Mutations in an antibody Fv against a DUF3800 domain-containing protein

The Fv covered a largely polar surface of its target, a DUF3800 domain-containing protein from Dehalococcoidia. The heavy chain lay mainly over an acidic loop, and the light chain lay across two helices. All structures and effects on binding described here were computed, so they are plausible estimates and not measurements.

Target sequence: MEKIKALYMFLDESADSTKHRATVDTPSVTLTVVGVSSPEVAIQTAKQLIQEGKAELVELCGACGYRVAKAVYEAVGDQAPVGMTVHQFDNAPKICELIKKWG

Starting design: VH: EVQLVESGGGLVQPGGSLRLSCAASGFTISGKWMSWVRQAPGKGLEWVSVIVGSGKINYADSVKGRFTISRHNSKNTLYLQMNSLRAEDTAVYYCARLLSSSGVWGQGTTVTVSS VL: DIVMTQSPSFLSASVGDRVTITCRASQGNPYATHAWYQQKPGKAPKLLIYANSILFSGVPSRFSGSGSGTEFTLTISSLQPEDFATYYCQQSLNDLDTTFGQGTKLEIK

Structure prediction before any mutation:
């Protein structure tokens, strides 16, 4: 009956978390995607959406890394599961080339 | 090597103006969070202004209406235009990236407001 | 409009001591995050801890940050001679609002 309310955050210093967001609904999932400018904004966004009842699962993009994931987990992990995208060694050359676009 | 280098400080009379520059190297300031922080002689750190990556700007109440932060992306340079200067604006002014893992500060430039 | 108060403002300690510096915000904002900086005389501040507890790259593991709500703590587990400096906390809210504490001067006994 009730949907799972998921939050996915991606790290992009140029983002404004109040503008760069979107929601996708299916019959079983509401997914909110938010661009966050920093680890600090990621923590703030997760806390806010969980407190407002708009998120109950948190997912983090691969740009966050383990330390940011740990900080988010410490901030909200008692209230919601926190997951993260990880890449393997065979992606490393392609990832390195891709992130050169950010200068 | 990531660097921030401030310039444009000096001695100025009350009511005067100065424009500080912060030249960035080793990264592109477009889309980045950039801040000005000042420190009066013998005092603590005081945040002055920020332009965040999305382009939003904010100022400390003590400088609002007198100071203007801006950046010139093709010159990779941050600016602080300071007008209607007062004695209490006397400080070392730092350009810094306060948020995120970068942790970069310039060496500071000194502004002295005195008759 | 938030005031950050550090405690103590001044601390005298010996090499090898465990030191705790506390920072309190005048308003409890559950969304705010904290950072800690070290500053030596005549130098720019250096980042130690950001996003409440993340150790900045190259900072020794004897430094740690913790806390939530209105109270945040910087701990130095075993003081070294190079740790005698002034320490500042910083609170960030909504990436536009930033406030520094008044500073804690840590001196050798």
């Amino acid at each position: 009956m009730e949907k799972i309310k998921a939050l996915y955050m991606f790290l992009d210093e140029s983002a404004d978390s109040t503008k760069h967001r979107a929601t996708v609904d299916t019959p079983s999932v509401t997914l909110t995607v938010v661009g966050v400018s920093s680890p600090e904004v990621a923590i703030q966004t997760a806390k806010q959406l969980i407190q407002e009842g708009k998120a109950e699962l948190v997912e983090l993009c691969g740009a966050c890394g383990y330390r940011v994931a740990k900080a988010v987990y410490e901030a909200v992990g008692d209230q919601a599961p926190v997951g993260m995208t990880v890449h393997q060694f065979d992606n490393a050359p392609k990832i390195c080339e891709l992130i050169k676009k950010w200068g | 090597e990531v660097q921030l280098v401030e310039s444009g400080g000096g001695l100025v009379q009350p009511g005067g103006s100065l424009r500080l520059s912060c030249a960035a190297s080793g990264f592109t300031i477009s889309g980045k969070w950039m801040s000005w922080v000042r420190q009066a002689p013998g005092k603590g750190l005081e945040w002055v202004s920020v332009i965040v990556g999305s382009g939003k700007i904010n100022y400390a109440d003590s400088v609002k209406g007198r100071f203007t932060i801006s950046r010139h992306n093709s010159k990779n340079t941050l600016y602080l235009q300071m007008n209607s200067l007062r004695a209490e604006d006397t400080a070392v002014y730092y350009c810094a990236r306060l948020l995120s893992s970068s942790g970069v500060w310039g060496q500071g430039t000194t502004v002295t407001v005195s008759s | 409009d938030i005031v950050m108060t550090q405690s103590p403002s001044f601390l005298s300690a010996s090499v090898g001591d465990r030191v705790t510096i506390t920072c309190r915000a005048s308003q409890g904002n559950p969304y705010a995050t904290h950072a800690w900086y070290q500053q030596k005389p005549g130098k720019a501040p250096k980042l130690l801890i950001y996003a409440n507890s993340i150790l900045f790259s190259g900072v020794p593991s004897r430094f740690s940050g913790s806390g939530s709500g209105t109270e945040f703590t910087l701990t130095i587990s075993s003081l070294q001679p190079e740790d005698f400096a002034t320490y500042y906390c910083q609170q960030s809210l909504n990436d536009l609002d930033t406030t520094f504490g008044q500073g804690t001067k840590l001196e050798i006994k």

Binder residues carry the prefix H: or L: for the heavy or light chain, and target residues have no prefix. Numbering is sequential along each chain. At the start, H:R97 and H:K56 formed salt bridges with E13 and D16 in the loop, while the light chain met the helices around E40, Q44 and A71. Each variant was made from, and compared with, the best design so far, called the working design.

H:W33H+H:L99H replaced a CDR-H1 tryptophan, which lay against E13 and hydrogen-bonded to it through the backbone, and a CDR-H3 leucine that rested on E40. Predicted affinity was raised, and this became the working design. H:H33 kept both E13 contacts, whereas H:H99 only grazed S38 and E40. L:D95 gained a hydrogen bond to S38 but came close to E40, and L:S92 lost its bond to Q44. Polar rings may suit this acidic patch better than hydrophobic side chains, although neither mutation was tested alone.

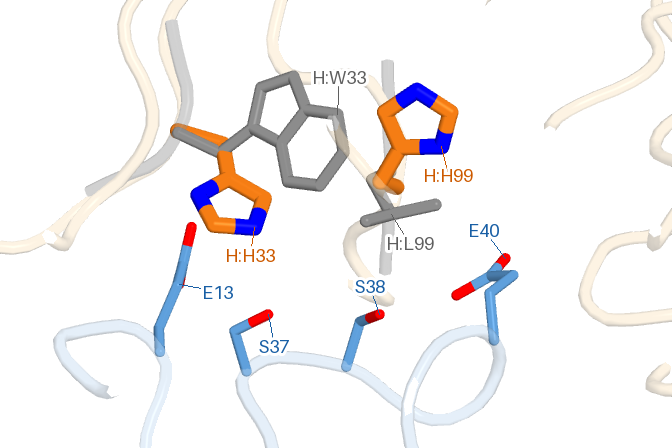
H:W33H+H:L99H near E13, S37, S38 and E40, with old side chains gray, new ones orange and target residues blue. Only one of the repeated predictions is pictured each time, with dashes for its possible hydrogen bonds; the discussion ignores those that don't recur across predictions.

L:D95W changed a CDR-L3 aspartate that hydrogen-bonded to S37 and S38, touched V41 and sat near the like charge of E40. The prediction was a large loss in affinity, and the mutation was dropped. The variant could not be placed reliably on the target. The serine bonds made by a small polar residue probably mattered more than any repulsion from E40.

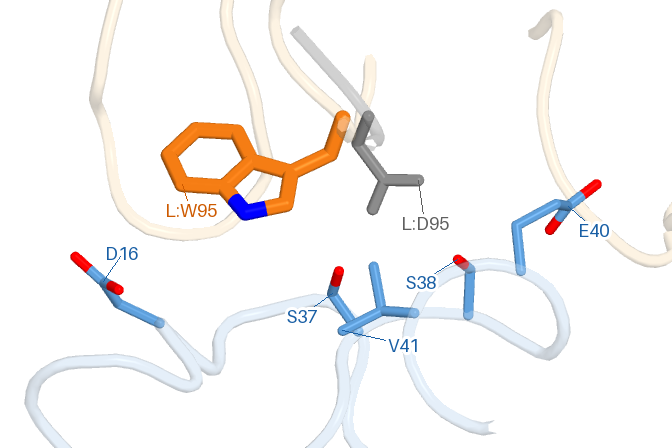
L:D95W with target residues D16, S37, S38, E40 and V41.

L:L93Y altered a CDR-L3 leucine that scarcely reached Q44. It was predicted to enhance binding and was carried forward. The tyrosine lay against Q44 and hydrogen-bonded to Q48, and neighboring L:N94 gained a bond to Q44. A flat ring with a hydroxyl group likely matched these glutamines better than leucine did.

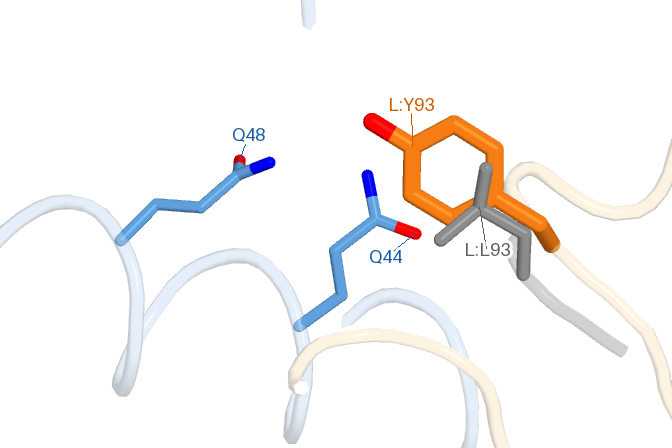
L:L93Y beside target residues Q44 and Q48.

H:S54N+L:Y31Q replaced a CDR-H2 serine that touched D16 and a CDR-L1 tyrosine that spanned Q44, K47 and Q48. The pair greatly weakened the modelled association and was not kept. H:N54 contacted A15 and D16 and bonded to the A15 backbone. L:Q31 made a backbone hydrogen bond to Q44 but no longer covered K47 or Q48, and L:Y93 lost its Q48 bond. Reduced coverage of the helix was a plausible cause, though the heavy-chain mutation may have contributed.

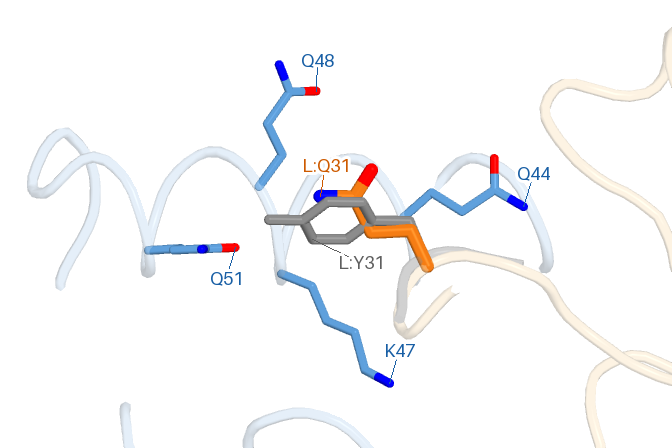
L:Y31Q with target residues Q44, K47, Q48 and Q51.

H:G31E+L:A51P+L:N52D changed a CDR-H1 glycine bonded backbone to backbone with S14, and two CDR-L2 residues. The alanine touched E40 and made a backbone hydrogen bond to it, while the asparagine brushed I43. Computed binding improved, and all three mutations entered the working design. H:E31 rested on S14, L:P51 sat against P39, I43 and A71, and L:D52 remained marginal. H:H33 gained a bond to the S37 backbone, and H:H99 now lay against E40 and bonded to it. Light-chain contacts elsewhere with I43 and V68 were lost, as was the bond from L:Y93 to Q48. Proline plausibly suited the nonpolar patch between the helices, but this variant could not apportion the credit.

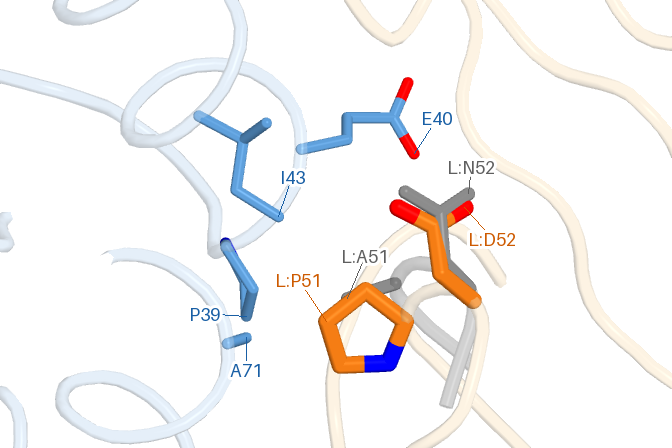
L:A51P+L:N52D with target residues P39, E40, I43 and A71.

H:T28G+L:T33K replaced a CDR-H1 threonine in faint contact with W102 and G103, and a CDR-L1 threonine that lay against E40. Expected affinity decreased sharply, so the working design stood. No dependable model of the complex emerged. Despite its complementary charge, lysine may have been too long for the space around E40, or glycine may have loosened CDR-H1.

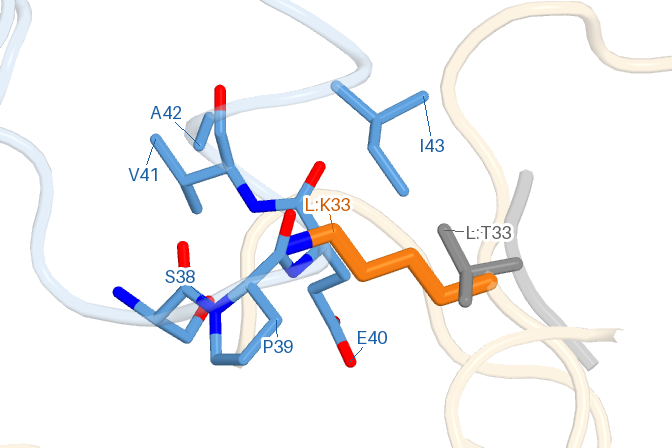
L:T33K overlaid on the earlier design's pose, with target residues S38 through I43.

H:T28H+H:G53S+H:K56Y changed the same peripheral threonine, a CDR-H2 glycine that skimmed E13 and S14, and the lysine paired with D16. Predicted affinity was lowered substantially, and the variant was set aside. Its position on the target was uncertain. Tyrosine cannot form the D16 salt bridge, which offered one explanation, but the other mutations could not be excluded.

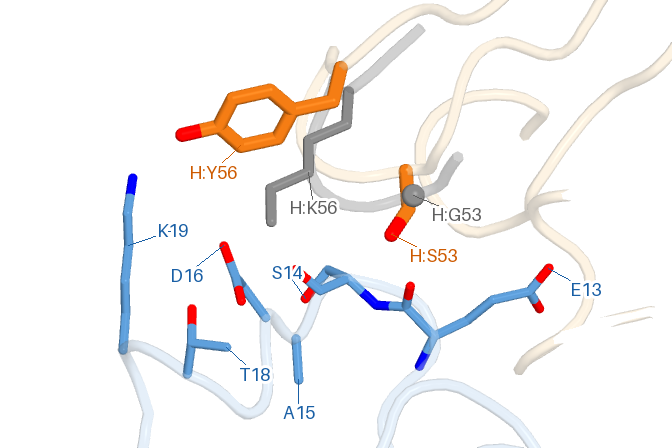
H:G53S+H:K56Y overlaid on the earlier design's pose, with target residues E13, S14, A15, D16, T18 and K19.

L:Y50L+L:Y93H replaced a framework tyrosine that touched P39 and hydrogen-bonded to E40, along with the tyrosine lying on Q44. The computed result was a large loss in affinity, and neither mutation was retained. L:L50 touched E40 without bonding to it, and L:H93 hardly reached Q44. Hydrogen bonds from L:S92 and L:D95 to E40, and from H:H33 to S37, also disappeared. The loss probably reflected a thinner network around E40, less contact with Q44, or both.

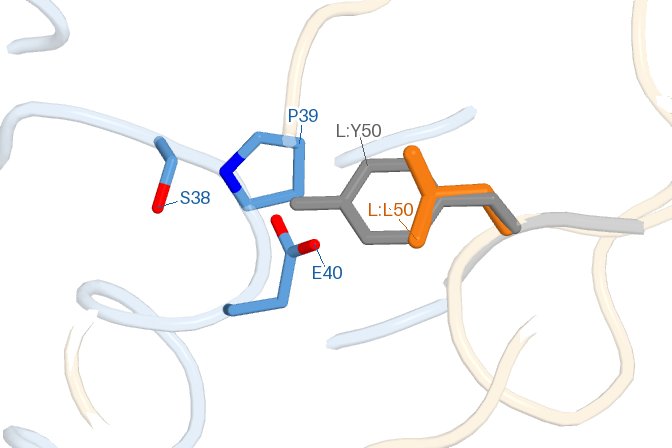
L:Y50L beside target residues S38, P39 and E40.

H:H33Y changed the histidine that lay against E13, bonded to it through the backbone and also bonded to the S37 backbone. It was predicted to reduce binding severely and was discarded. The model gave no trustworthy placement. Tyrosine may have been too long to reproduce the S37 bond, although bulk alone was an incomplete explanation because the starting design had accommodated tryptophan here.

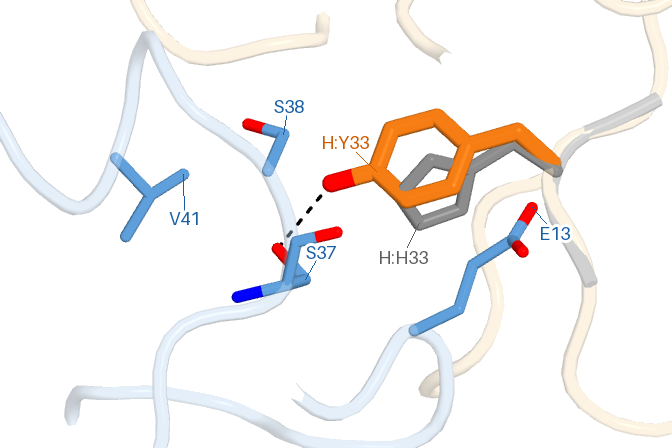
H:H33Y with target residues E13, S37, S38 and V41.

H:S101R replaced a CDR-H3 serine that only brushed P39. It strengthened the modelled association and joined the working design. The arginine lay along P39 and R67, while new hydrogen bonds linked L:Y50 to the E40 backbone and L:S57 to R67. The longer reach and added bonds apparently outweighed the cost of placing a positive charge near R67.

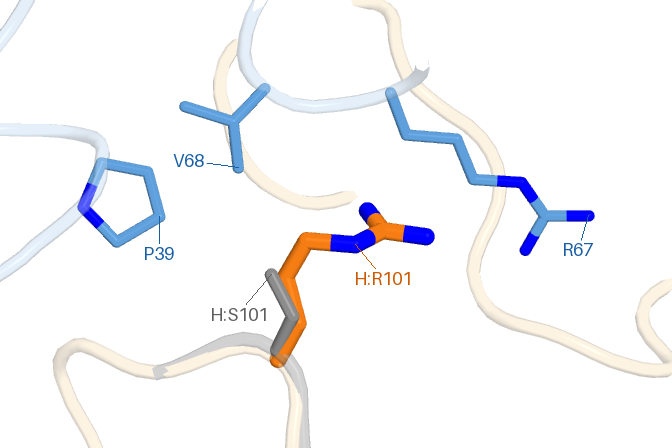
H:S101R with target residues P39, R67 and V68.

H:R101L+L:P51L+L:D95W changed that arginine, the proline on P39, I43 and A71, and the aspartate bonded to S37, S38 and E40. Predicted binding deteriorated markedly, and the variant was dropped. H:L101 merely grazed P39 and V68, L:L51 traded I43 for E40, and L:W95 touched S38 and V41 but bonded only to S37. H:H99 and L:Y50 also lost contacts, although L:Y31 gained some with Q44 and Q51. L:D95W was a likely contributor given its earlier result alone, but every mutated site had given up an interaction.

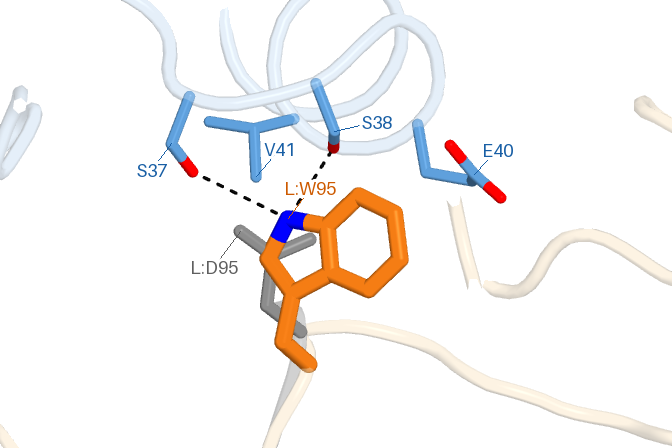
L:D95W with target residues S37, S38, E40 and V41.

H:H33S put a small polar residue in place of the histidine that bridged E13 and S37. The variant's expected affinity decreased greatly, and histidine was retained. Serine kept the backbone bond to E13 but neither lay against that residue nor bonded to S37. L:N94 lost a bond to Q44, while L:Y31 gained contact there. Together with the tyrosine result, this suggested that the site depended on the particular reach and bonding geometry of histidine.

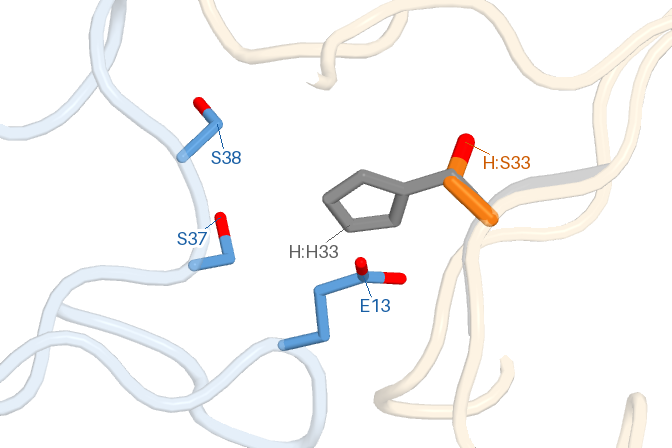
H:H33S beside target residues E13, S37 and S38.

L:I54V+L:N94D altered a CDR-L2 isoleucine resting on R67, K70 and A71, and an asparagine that held Q44 through backbone and side chain. Computed affinity was lowered considerably, leaving the working design unchanged. The complex could not be modelled with confidence, so contacts offered no explanation. Valine may have covered less of the helix, or aspartate may have disturbed the Q44 bond while adding negative charge beside L:D95.

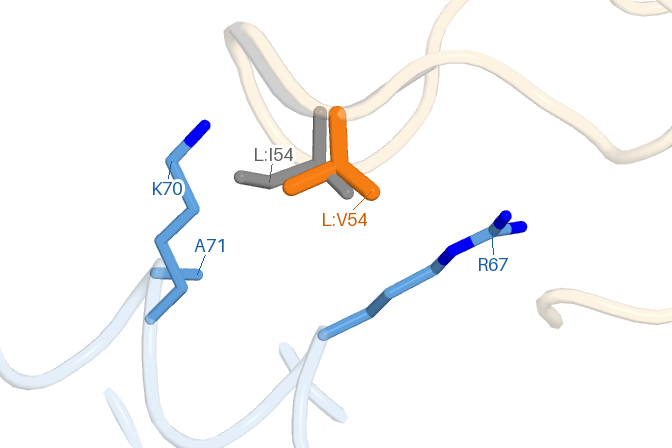
L:I54V overlaid on the earlier design's pose, with target residues R67, K70 and A71.

H:E31G+L:P51A restored the starting residues in place of the glutamate on S14 and the proline on P39, I43 and A71. The prediction was a loss in affinity, and the reversions were not adopted. The original backbone bonds to S14 and E40 returned, H:R101 bonded to the backbones of A63 and C64, and L:I54 regained V68. However, H:H33 lost its S37 bond and H:H99 lost its hold on E40. These histidine contacts and the proline's fit seemed to be worth more than what replaced them.

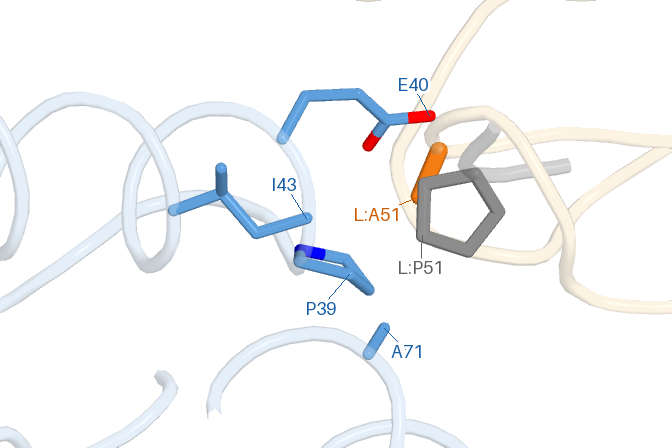
L:P51A with target residues P39, E40, I43 and A71.

L:P51A alone removed the proline from the same nonpolar patch while leaving H:E31 in place. It was predicted to reduce binding, and proline stayed. Alanine again bonded to E40 through its backbone, with the same gains and losses elsewhere as in the double reversion. This isolated a contribution from L:P51, whereas a benefit from H:E31 remained unproven. Proline has no backbone amide hydrogen to offer E40, and it may have freed that glutamate to engage H:H99.

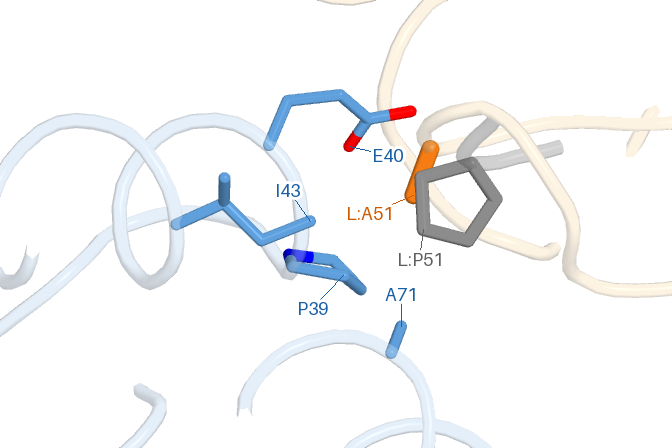
L:P51A as a single mutation, near target residues P39, E40, I43 and A71.

The best design overall carried H:G31E+H:W33H+H:L99H+H:S101R+L:A51P+L:N52D+L:L93Y. It was predicted to bind far better than the starting design, and its interface was modelled with confidence.

Final design: VH: EVQLVESGGGLVQPGGSLRLSCAASGFTISEKHMSWVRQAPGKGLEWVSVIVGSGKINYADSVKGRFTISRHNSKNTLYLQMNSLRAEDTAVYYCARLHSRSGVWGQGTTVTVSS VL: DIVMTQSPSFLSASVGDRVTITCRASQGNPYATHAWYQQKPGKAPKLLIYPDSILFSGVPSRFSGSGSGTEFTLTISSLQPEDFATYYCQQSYNDLDTTFGQGTKLEIK

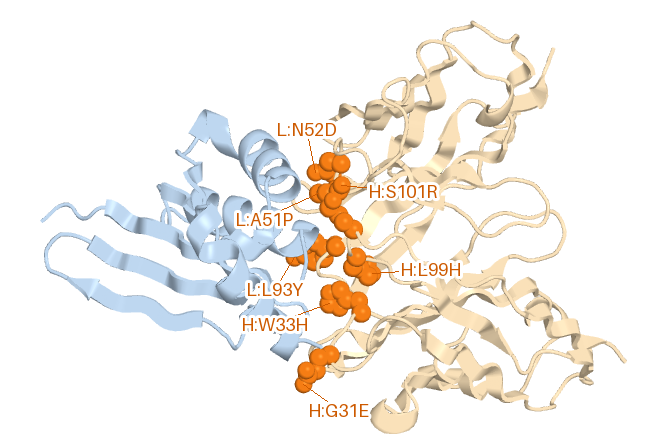
The final complex, with the target pale blue, the binder pale orange and side chains that differ from the start as orange spheres.

The predictions favored a binder that met the acidic loop and the region around E40 with well-fitted polar side chains. H:R97 and H:K56 supplied positive charges for E13 and D16, though neither was tested alone. Histidine at H:33 linked E13 to S37, aspartate at L:95 bonded to S37 and S38, and H:H99, L:Y50 and L:S92 bonded to E40. On the helices, the favored design used broader contact: proline at L:51 on the nonpolar patch, a long arginine at H:101 along P39 and R67, isoleucine at L:54 near A71, and tyrosines at L:31 and L:93, with L:N94, along Q44 to Q48.

The predictions argued most directly against tyrosine or serine at H:33, tryptophan at L:95 and alanine at L:51. Replacing the interface tyrosines or H:K56, placing lysine at L:33, and even the conservative-looking L:I54V+L:N94D were also disfavored, but only as combined mutations. Charge alone was a poor guide, since the favored design tolerated like charges near E40 and R67 where the side chains fitted or made hydrogen bonds.